Side-chain requirements for a minibinder against RecX

The target is the regulatory protein RecX from Sphingomonadales, or possibly one domain of it, and its binding site poses a problem of mixed chemistry. Aromatic rings and leucines lie among lysines and arginines, on a surface made of helices and the loops between them. A binder has to cover the nonpolar parts while leaving nearby polar and charged groups with either a partner or access to water.

Target sequence: MKVKALKNSGKALDQNSLQELALRYVSKYATTRYKLTAYLQRKLREREWNGDTPPDIQPMVERFVELGYIDDALFAKNRAASLANRGYGKQRVSQALYQAGIDEDDGRDALALSDENQWEAARIFARKKSIGPFAREQHDREKQQKQLQAFLRAGHSYDIAAKFVFASPGDEVTDTH

Starting binder, 63 residues: DEPPAGEKPDPALLVQNSSTALKFKLHQLEASGNYTPENVMKAVQEVMADYKAAAKKIAEEEQ

Co-folded model of the target and the binder:
């Protein structure tokens, strides 16, 4: 269990002290089932186990869901909204949900929200970067290709990114194709 | 003890974190027999102070 003697600054863990660590974590950070599980597994690798039975994380995590300390669906929706407002597209949202360990059911509404907001998120990105409609002057093809790649890295689809990148200054870009 | 250094606050999760922190503080008050109007107000004030501090740090980093 213990991997580093240098980090043995705490007592050996049992089920009660493991729960105390979990409570402290959720009191400071919005989290997910996966993230809390990963945190507790790391603590179990750092400290000796002195409980009568093997450590059991999953019932604790499920109880925290019941108590309202964890809500993966809400986490996913908040994350998707934040990313969209910063000009990120659905691919970036999907990656963030995956990294948070959110399953398909809990991520469904967040991804639907991202779909609903995809044009506005791309518009925000274009405005921040002065691209297409928001450019001061027409950009050449080489700059447009770099801008297209920037859109794709931000998680926007090629079709939407192209609509902004290849639009002229002052054009109006809408979700009607 | 402390969460990993790579656990950075997400601005969009600030409200959710504050809601969870309040739920936790109120549950602790109930469990200790200290669920009084005065203690509930202190818990709300603590959560709001933490929210304001986190929001200020995020705003400063975004500049």
């Amino acid at each position: 269990m213990k991997v580093k003697a240098l980090k043995n600054s705490g007592k050996a863990l049992d089920q009660n002290s493991l729960q105390e660590l979990a409570l402290r974590y959720v009191s400071k950070y919005a989290t997910t089932r996966y993230k809390l599980t990963a945190y507790l597994q790391r603590k179990l690798r750092e400290r000796e186990w002195n409980g009568d039975t093997p450590p059991d994380i999953q019932p604790m995590v499920e109880r925290f869901v019941e108590l309202g300390y964890i809500d993966d669906a809400l986490f996913a929706k908040n994350r998707a909204a934040s990313l969209a407002n910063r000009g990120y597209g659905k691919q970036r949202v999907s990656q963030a949900l995956y990294q948070a360990g959110i399953d398909e059911d809990d991520g469904r509404d967040a991804l639907a929200l991202s779909d609903e907001n995809q044009w506005e998120a791309a518009r925000i990105f274009a405005r921040k970067k002065s691209i297409g409609p928001f450019a001061r002057e027409q950009h050449d093809r080489e700059k447009q290709q770099k801008q297209l790649q920037a859109f794709l890295r931000a998680g926007h689809s090629y079709d939407i990114a192209a609509k902004f990148v290849f639009a002229s200054p002052g054009d109006e870009v809408t979700d009607t194709h | 003890d402390e969460p990993p250094a790579g656990e950075k606050p997400d601005p969009a999760l600030l409200v959710q974190n504050s809601s969870t922190a309040l739920k936790f503080k109120l549950h602790q008050l109930e469990a200790s027999g200290n669920y009084t109007p005065e203690n509930v107000m202190k818990a709300v004030q603590e959560v709001m102070a933490d929210y304001k501090a986190a929001a200020k740090k995020i705003a400063e980093e975004e500049q």

All structures and binding effects described here are inferred by computation, and none is measured. Each variant is compared with its parent sequence, meaning the best design up to that point.

1. His27Trp in the binder likely gives a poorer binder than the parent sequence. His27, in the binder's second helix, rests against target Leu67 and Tyr69 and forms a hydrogen bond to that tyrosine. The tryptophan variant cannot be placed reliably on the target, so its contacts are unknown. A reasonable inference is that the larger indole cannot reproduce the fit and hydrogen-bond geometry of the imidazole. His27 stays.

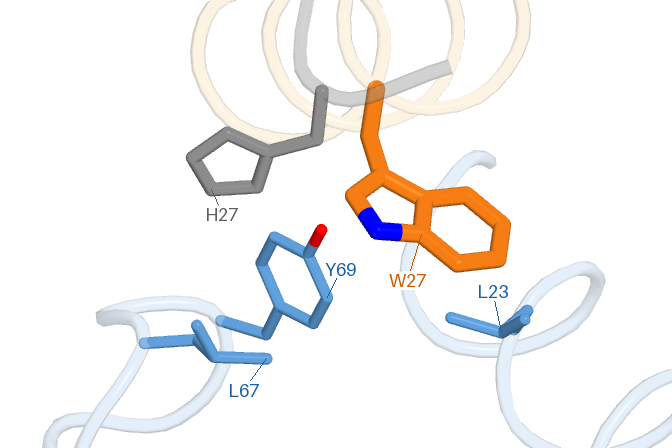
His27Trp beside target Leu23, Leu67 and Tyr69, with the old side chain in gray, the new one in orange and the target's residues in blue. Each close-up shows one of several predicted models, with close polar atoms joined by dashes; the text follows the consensus of the predictions, so the two can differ.

2. The predicted affinity of Glu7Asp shows no real departure from the parent sequence. Glu7, in the binder's first helix, only grazes target Tyr25, Tyr29 and Lys35, whereas the shorter aspartate lies against Tyr25 and hydrogen-bonds to it. Binder Pro9 also meets target Tyr29, and binder Leu13 meets target Asn78. These added contacts bring no evident benefit, and the mutation is not kept.

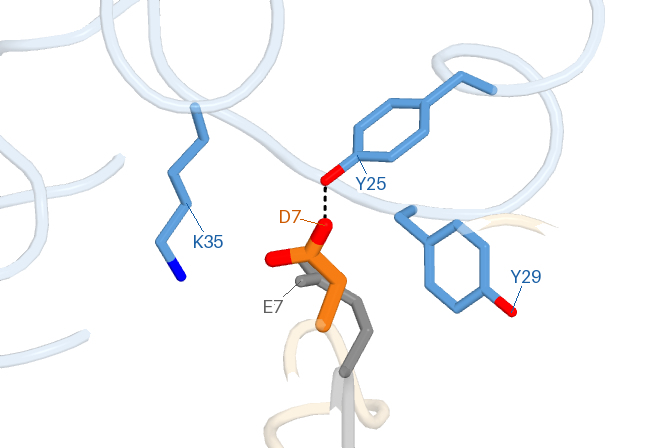
Glu7Asp with target Tyr25, Tyr29 and Lys35.

3. For Ala12Gln, the computed call is no appreciable difference. Ala12, in the binder's second helix, touches target Asn78 and Ser82, and glutamine retains only the contact with Ser82. The salt bridge from binder Asp1 to target Arg47 is lost, as is the contact of binder Gln16 with target Phe75. There seems to be room for a longer side chain, but the amide finds no hydrogen-bond partner on the target. Alanine remains.

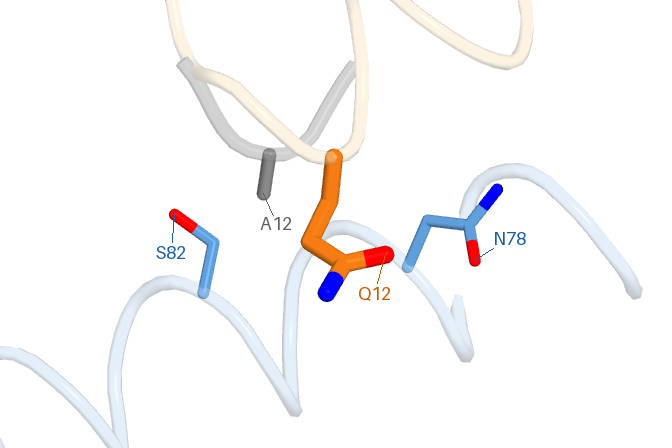
Ala12Gln with target Asn78 and Ser82.

4. In the modelled complex, the Pro4Tyr variant binds about as favorably as the parent sequence. Pro4 belongs to the binder's N-terminal loop and leans on target Tyr39. The new tyrosine lies against target Tyr29 instead, and binder Glu2 gains a hydrogen bond to that same residue. The loop appears to trade one aromatic neighbour for another of similar value, so the parent sequence stands.

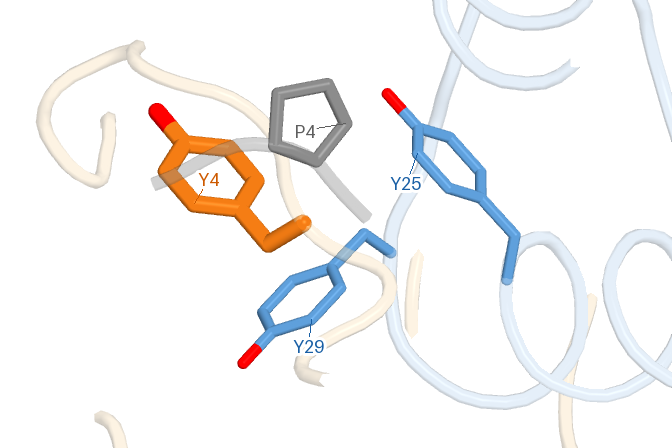
Pro4Tyr near target Tyr25 and Tyr29, with the old binder laid onto the new pose.

5. Phe24Val is expected to strengthen the complex greatly. Phe24, in the binder's second helix, contacts target Leu23, Ser27 and Tyr69, while valine touches only Tyr69. Elsewhere, binder Pro4 gains a backbone hydrogen bond to target Tyr29, and binder Gln16 loses contact with target Phe75. Since the smaller residue does better while touching less, the phenyl ring probably crowds this part of the site. Valine may let the helix settle while still offering the tyrosine a nonpolar surface. This variant becomes the parent sequence.

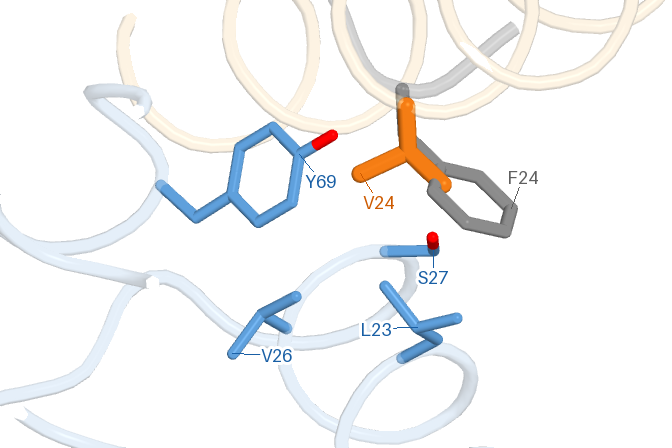
Phe24Val with target Leu23, Val26, Ser27 and Tyr69.

6. With Ala5Phe in place, the binder is predicted to hold the target much as before. Ala5, in the binder's first helix, makes only a glancing contact with target Tyr29, and phenylalanine reaches target Arg42. Binder Asp1 gains a salt bridge to target Lys28, while binder Pro4 exchanges its backbone hydrogen bond to Tyr29 for a packing contact. An aromatic ring can pair well with arginine, but no net gain appears here, and Ala5 is retained.

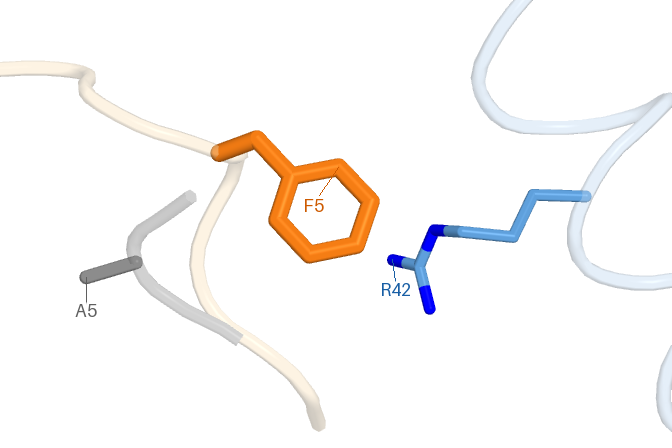
Ala5Phe near target Arg42, with the old binder superimposed on the new pose.

7. Glu7Lys likely leaves the binder on par with the parent sequence. In this parent, binder Glu7 forms a salt bridge with target Lys35. Lysine reverses the charge and has no persistent contact with the target, and the backbone hydrogen bond from binder Pro4 to target Tyr29 also goes. The salt bridge thus seems worth little in this background, perhaps because water solvates the separated charges about as well. The mutation is set aside.

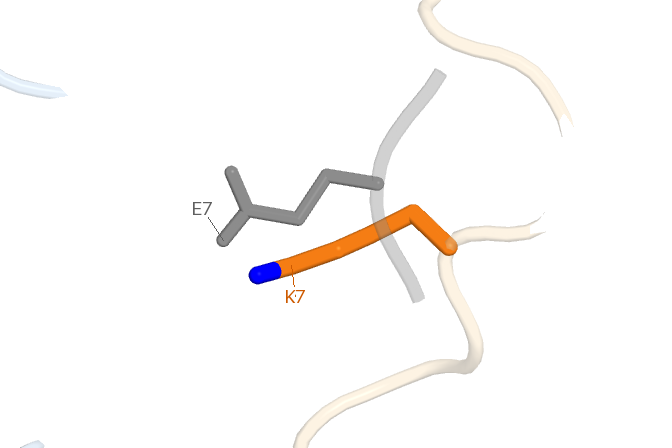
Glu7Lys, with the old binder laid onto the new pose and no target residue near enough to be drawn.

8. The predicted affinity of Val24Tyr declines from that of the parent sequence. Binder Val24 contacts target Tyr69, and the new tyrosine extends to target Leu23 as well. Binder Gln16 gains a hydrogen bond to the backbone of target Asp71 and a contact with target Phe75, while binder Pro4 loses its backbone hydrogen bond. Both aromatic residues at position 24 fare worse than valine, which supports the inference that a ring is too bulky here. Val24 stays.

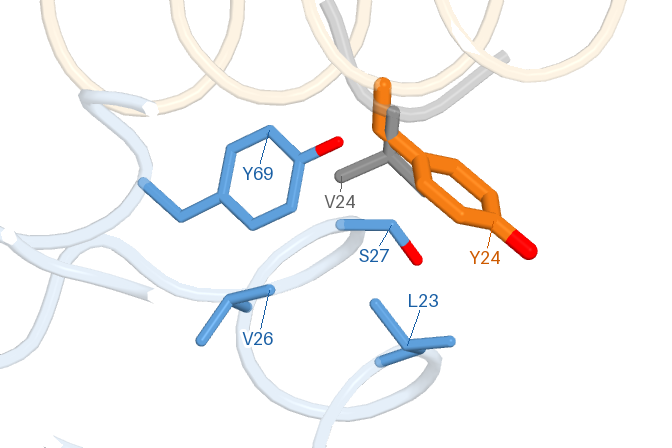
Val24Tyr with target Leu23, Val26, Ser27 and Tyr69.

9. For Glu7Asp, now on the parent carrying Val24, the computed call is no meaningful difference. The salt bridge to target Lys35 gives way to a hydrogen bond with target Tyr25 and a contact with target Tyr29. Binder Pro4 again loses its backbone hydrogen bond. Shortening the acid apparently swaps one modest polar interaction for another, and glutamate is retained.

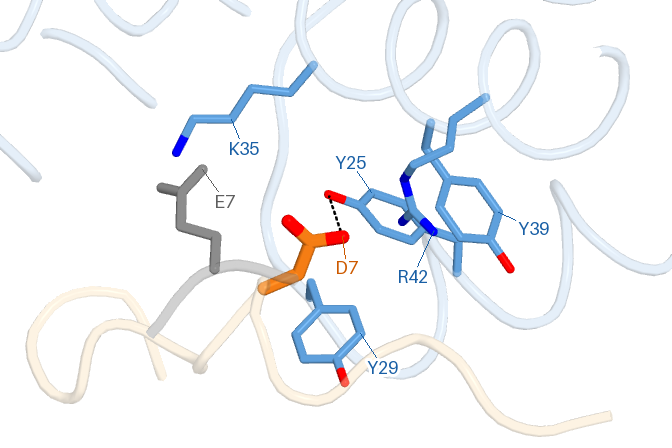
Glu7Asp with target Tyr25, Tyr29, Lys35, Tyr39 and Arg42.

10. In the modelled complex, the Asn17Asp variant binds far less favorably than the parent sequence. Asn17, in the binder's second helix, fits against target Lys28, Tyr29 and Ala30 and hydrogen-bonds to their backbone. The aspartate variant yields no trustworthy binding geometry, so any explanation rests on chemistry. Aspartate is nearly the same shape as asparagine, but its carboxylate cannot donate a hydrogen bond and is costly to remove from water. Pressing that charge against the target backbone, possibly near carbonyl oxygens, is the likely problem. The mutation is dropped.

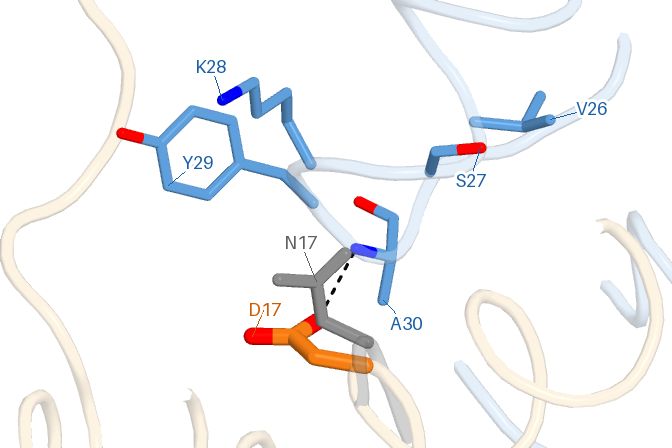
Asn17Asp with target Val26, Ser27, Lys28, Tyr29 and Ala30.

11. Lys23Arg is expected to leave the strength of the complex essentially unchanged. Lys23, in the binder's second helix, lies along target Tyr69. Arginine keeps that contact and adds target Gly68, while the backbone hydrogen bond at binder Pro4 disappears. Both residues offer a long aliphatic stem with a positive tip, which may be why they are interchangeable here. Lysine remains.

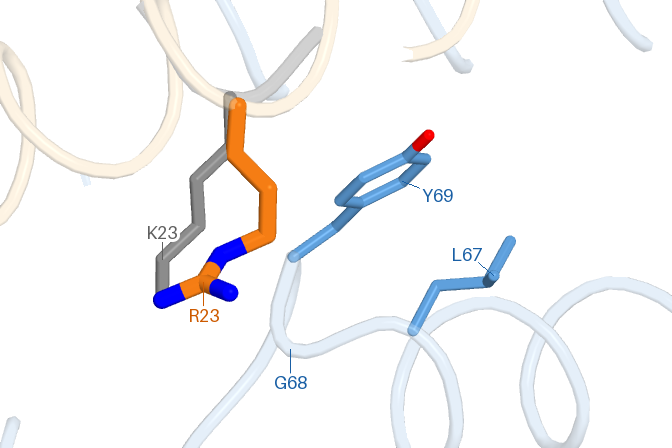
Lys23Arg with target Leu67, Gly68 and Tyr69.

12. Once Pro4Asp is introduced, the binder is predicted to bind about as before. Proline contacts target Tyr39 and makes its backbone hydrogen bond to target Tyr29. Aspartate gives up that bond, keeps Tyr39, and lies against target Arg42 in a salt bridge. Binder Asp1 also picks up target Leu21. An acid suits this basic patch, but the benefit may be offset by desolvation or by a more flexible loop. The parent sequence is unchanged.

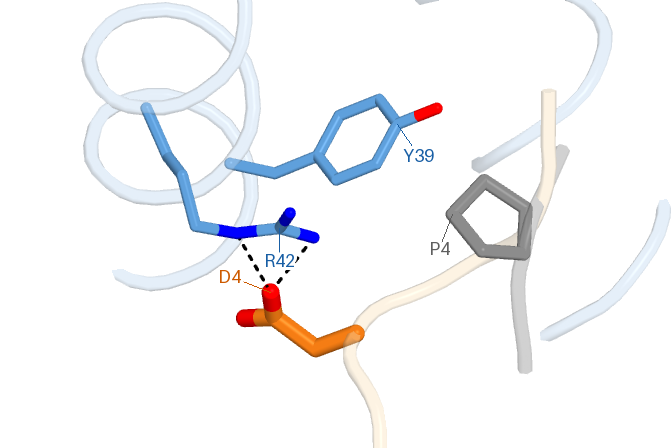
Pro4Asp near target Tyr39 and Arg42, with the old binder overlaid on the new pose.

13. Leu13Tyr likely makes a poorer binder than the parent sequence. Leu13, in the binder's second helix, sits against the nonpolar side chains of target Ala30 and Phe75. Tyrosine keeps both and spreads to target Asn78 and Arg79, and binder Pro4 loses its backbone hydrogen bond. That bond also vanishes in several neutral variants, so its loss is an unlikely cause. More plausibly, the rigid ring fits less well, or its hydroxyl is partly buried without a partner. Leu13 stays.

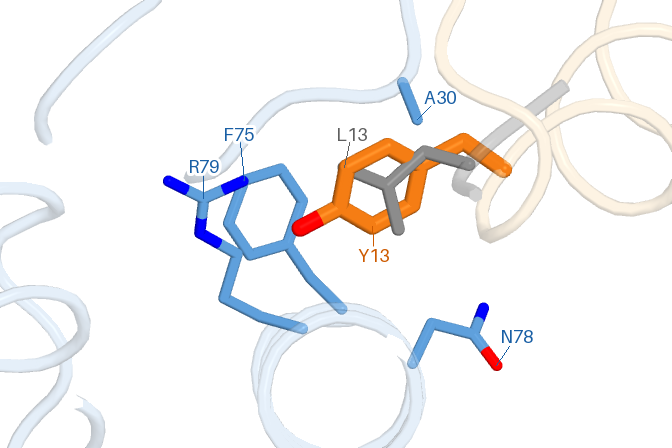
Leu13Tyr with target Ala30, Phe75, Asn78 and Arg79.

14. The predicted affinity of Asn17Ala improves on the parent sequence. Alanine gives up the hydrogen bonds to the backbone of target Lys28, Tyr29 and Ala30, but still nestles against Tyr29 and Ala30. Binder Glu7 gains a hydrogen bond to target Tyr25, and binder Pro4 loses its own to Tyr29. The asparagine's bonds may not repay the cost of stripping water from its amide. That reading fits the whole order at this position, with a methyl group ahead of a neutral amide and a carboxylate far behind. Ala17 joins Val24 in the parent sequence.

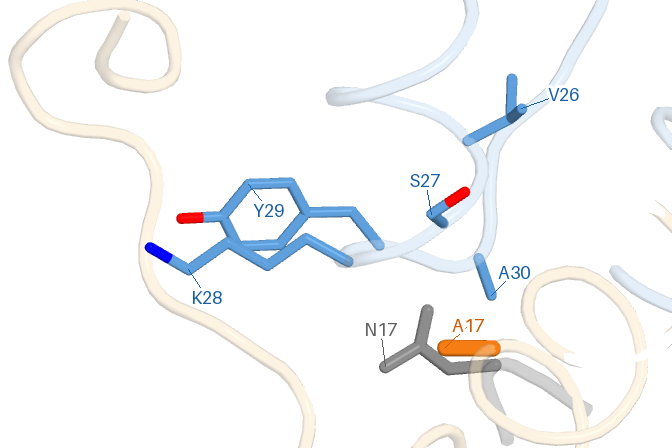
Asn17Ala with target Val26, Ser27, Lys28, Tyr29 and Ala30.

15. For Pro3Val, the computed call is no real difference. Pro3, in the binder's N-terminal loop, rests on target Tyr29, and valine does the same. The hydrogen bond from binder Glu7 to target Tyr25 is lost without evident penalty. Either compact nonpolar side chain seems able to cover the ring, and proline is retained.

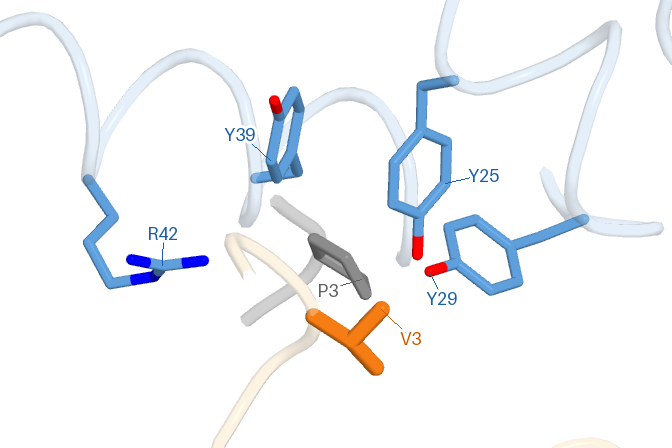
Pro3Val with target Tyr25, Tyr29, Tyr39 and Arg42.

16. In the modelled complex, the Pro9Ser variant binds more favorably than the parent sequence. Pro9, in the binder's first helix, has no lasting contact with the target, and serine only brushes target Arg86. Binder Asp1 gains a contact with target Tyr39 and a salt bridge to target Arg42, though it also nears the like charge of target Glu46. Binder Glu7 loses its hydrogen bond to target Tyr25, and binder Ala12 and Leu13 lose contact with target Ser82 and Asn78, respectively. These mixed changes do not clearly explain the gain, although removing proline may free the backbone to sit better. Ser9 is carried forward.

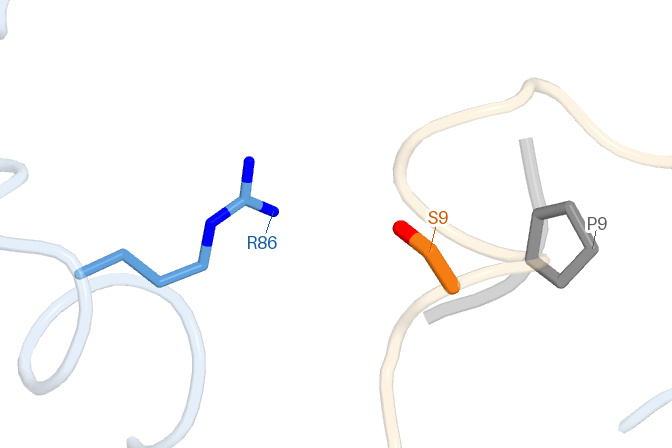
Pro9Ser near target Arg86, with the old binder laid onto the new pose.

17. Glu7Leu is expected to weaken the complex. In this parent, binder Glu7 forms a salt bridge with target Lys35 and lies against target Arg79, whereas leucine merely skims target Lys35 and Phe75. Binder Asp1 leaves target Tyr39 and Arg42 for a salt bridge with target Arg47, and binder Pro4 gains contact with Tyr39. Loss of the Lys35 bridge is not a sufficient explanation, since aspartate and lysine lack it without penalty in an earlier parent. The position may prefer a well-solvated side chain, or glutamate may matter more with Ala17 and Ser9 present. Glu7 stays.

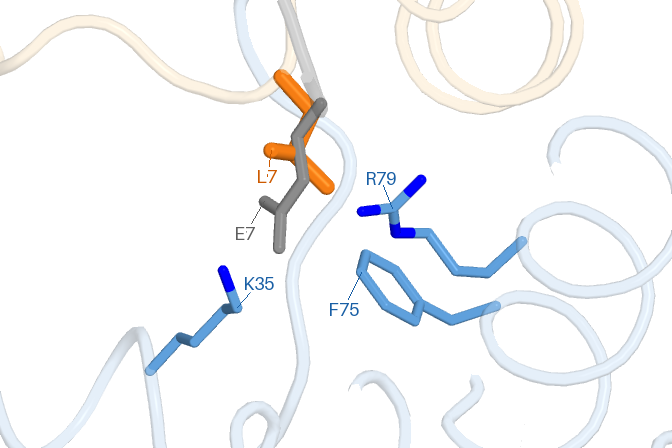
Glu7Leu with target Lys35, Phe75 and Arg79.

The best design overall is Pro9Ser/Asn17Ala/Phe24Val. It is predicted to bind far better than the starting binder, and its interface is modelled with confidence.

Final sequence: DEPPAGEKSDPALLVQASSTALKVKLHQLEASGNYTPENVMKAVQEVMADYKAAAKKIAEEEQ

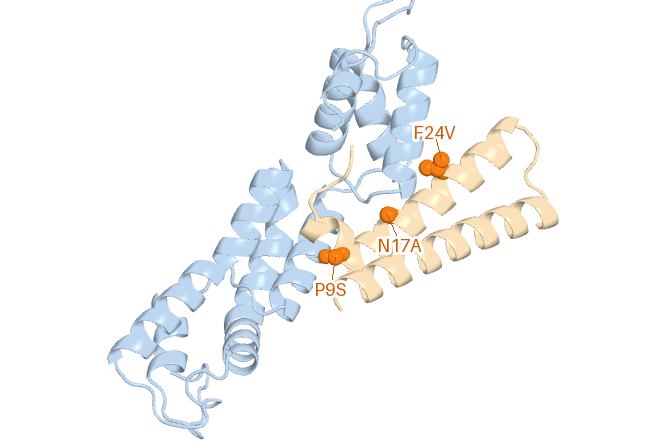
The whole final complex, with the target in pale blue, the binder in pale orange and the side chains that differ from the start as orange spheres.

The predictions favor an interface carried by the binder's second helix. At one end, binder Leu13 and Gln16 cover target Ala30 and Phe75, with Gln16 hydrogen-bonded to target Asn78. In the middle, binder Ala17 meets target Tyr29 and Ala30, and binder Ala21 meets target Ser27. Binder Thr20, Lys23, Val24 and His27 then gather around target Tyr69. Positions 16, 20 and 21 are never varied, so their roles rest on modelled contacts alone.

Along this helix, the favored side chains are leucine at 13, a small nonpolar residue at 17, lysine or arginine at 23, a compact aliphatic residue at 24 and a hydrogen-bonding histidine at 27. Val24 also reaches target Leu23 in the final model, which suggests that the trouble with aromatic residues there is their bulk and not that contact itself. Nearer the binder's N-terminus, the predictions prefer serine to proline at 9 and accept a charged residue at 7. Binder Asp1, Glu7 and Asp10 pair with the target's lysines and arginines, but the mutations at 3, 4, 5 and 12 make little difference, even when they add contacts.

The predictions argue against an acid at binder position 17 above all, and also against tyrosine at 13, phenylalanine or tyrosine at 24, tryptophan at 27 and leucine at 7. At the core of this site, they favor compact side chains over larger ones that touch more of the target.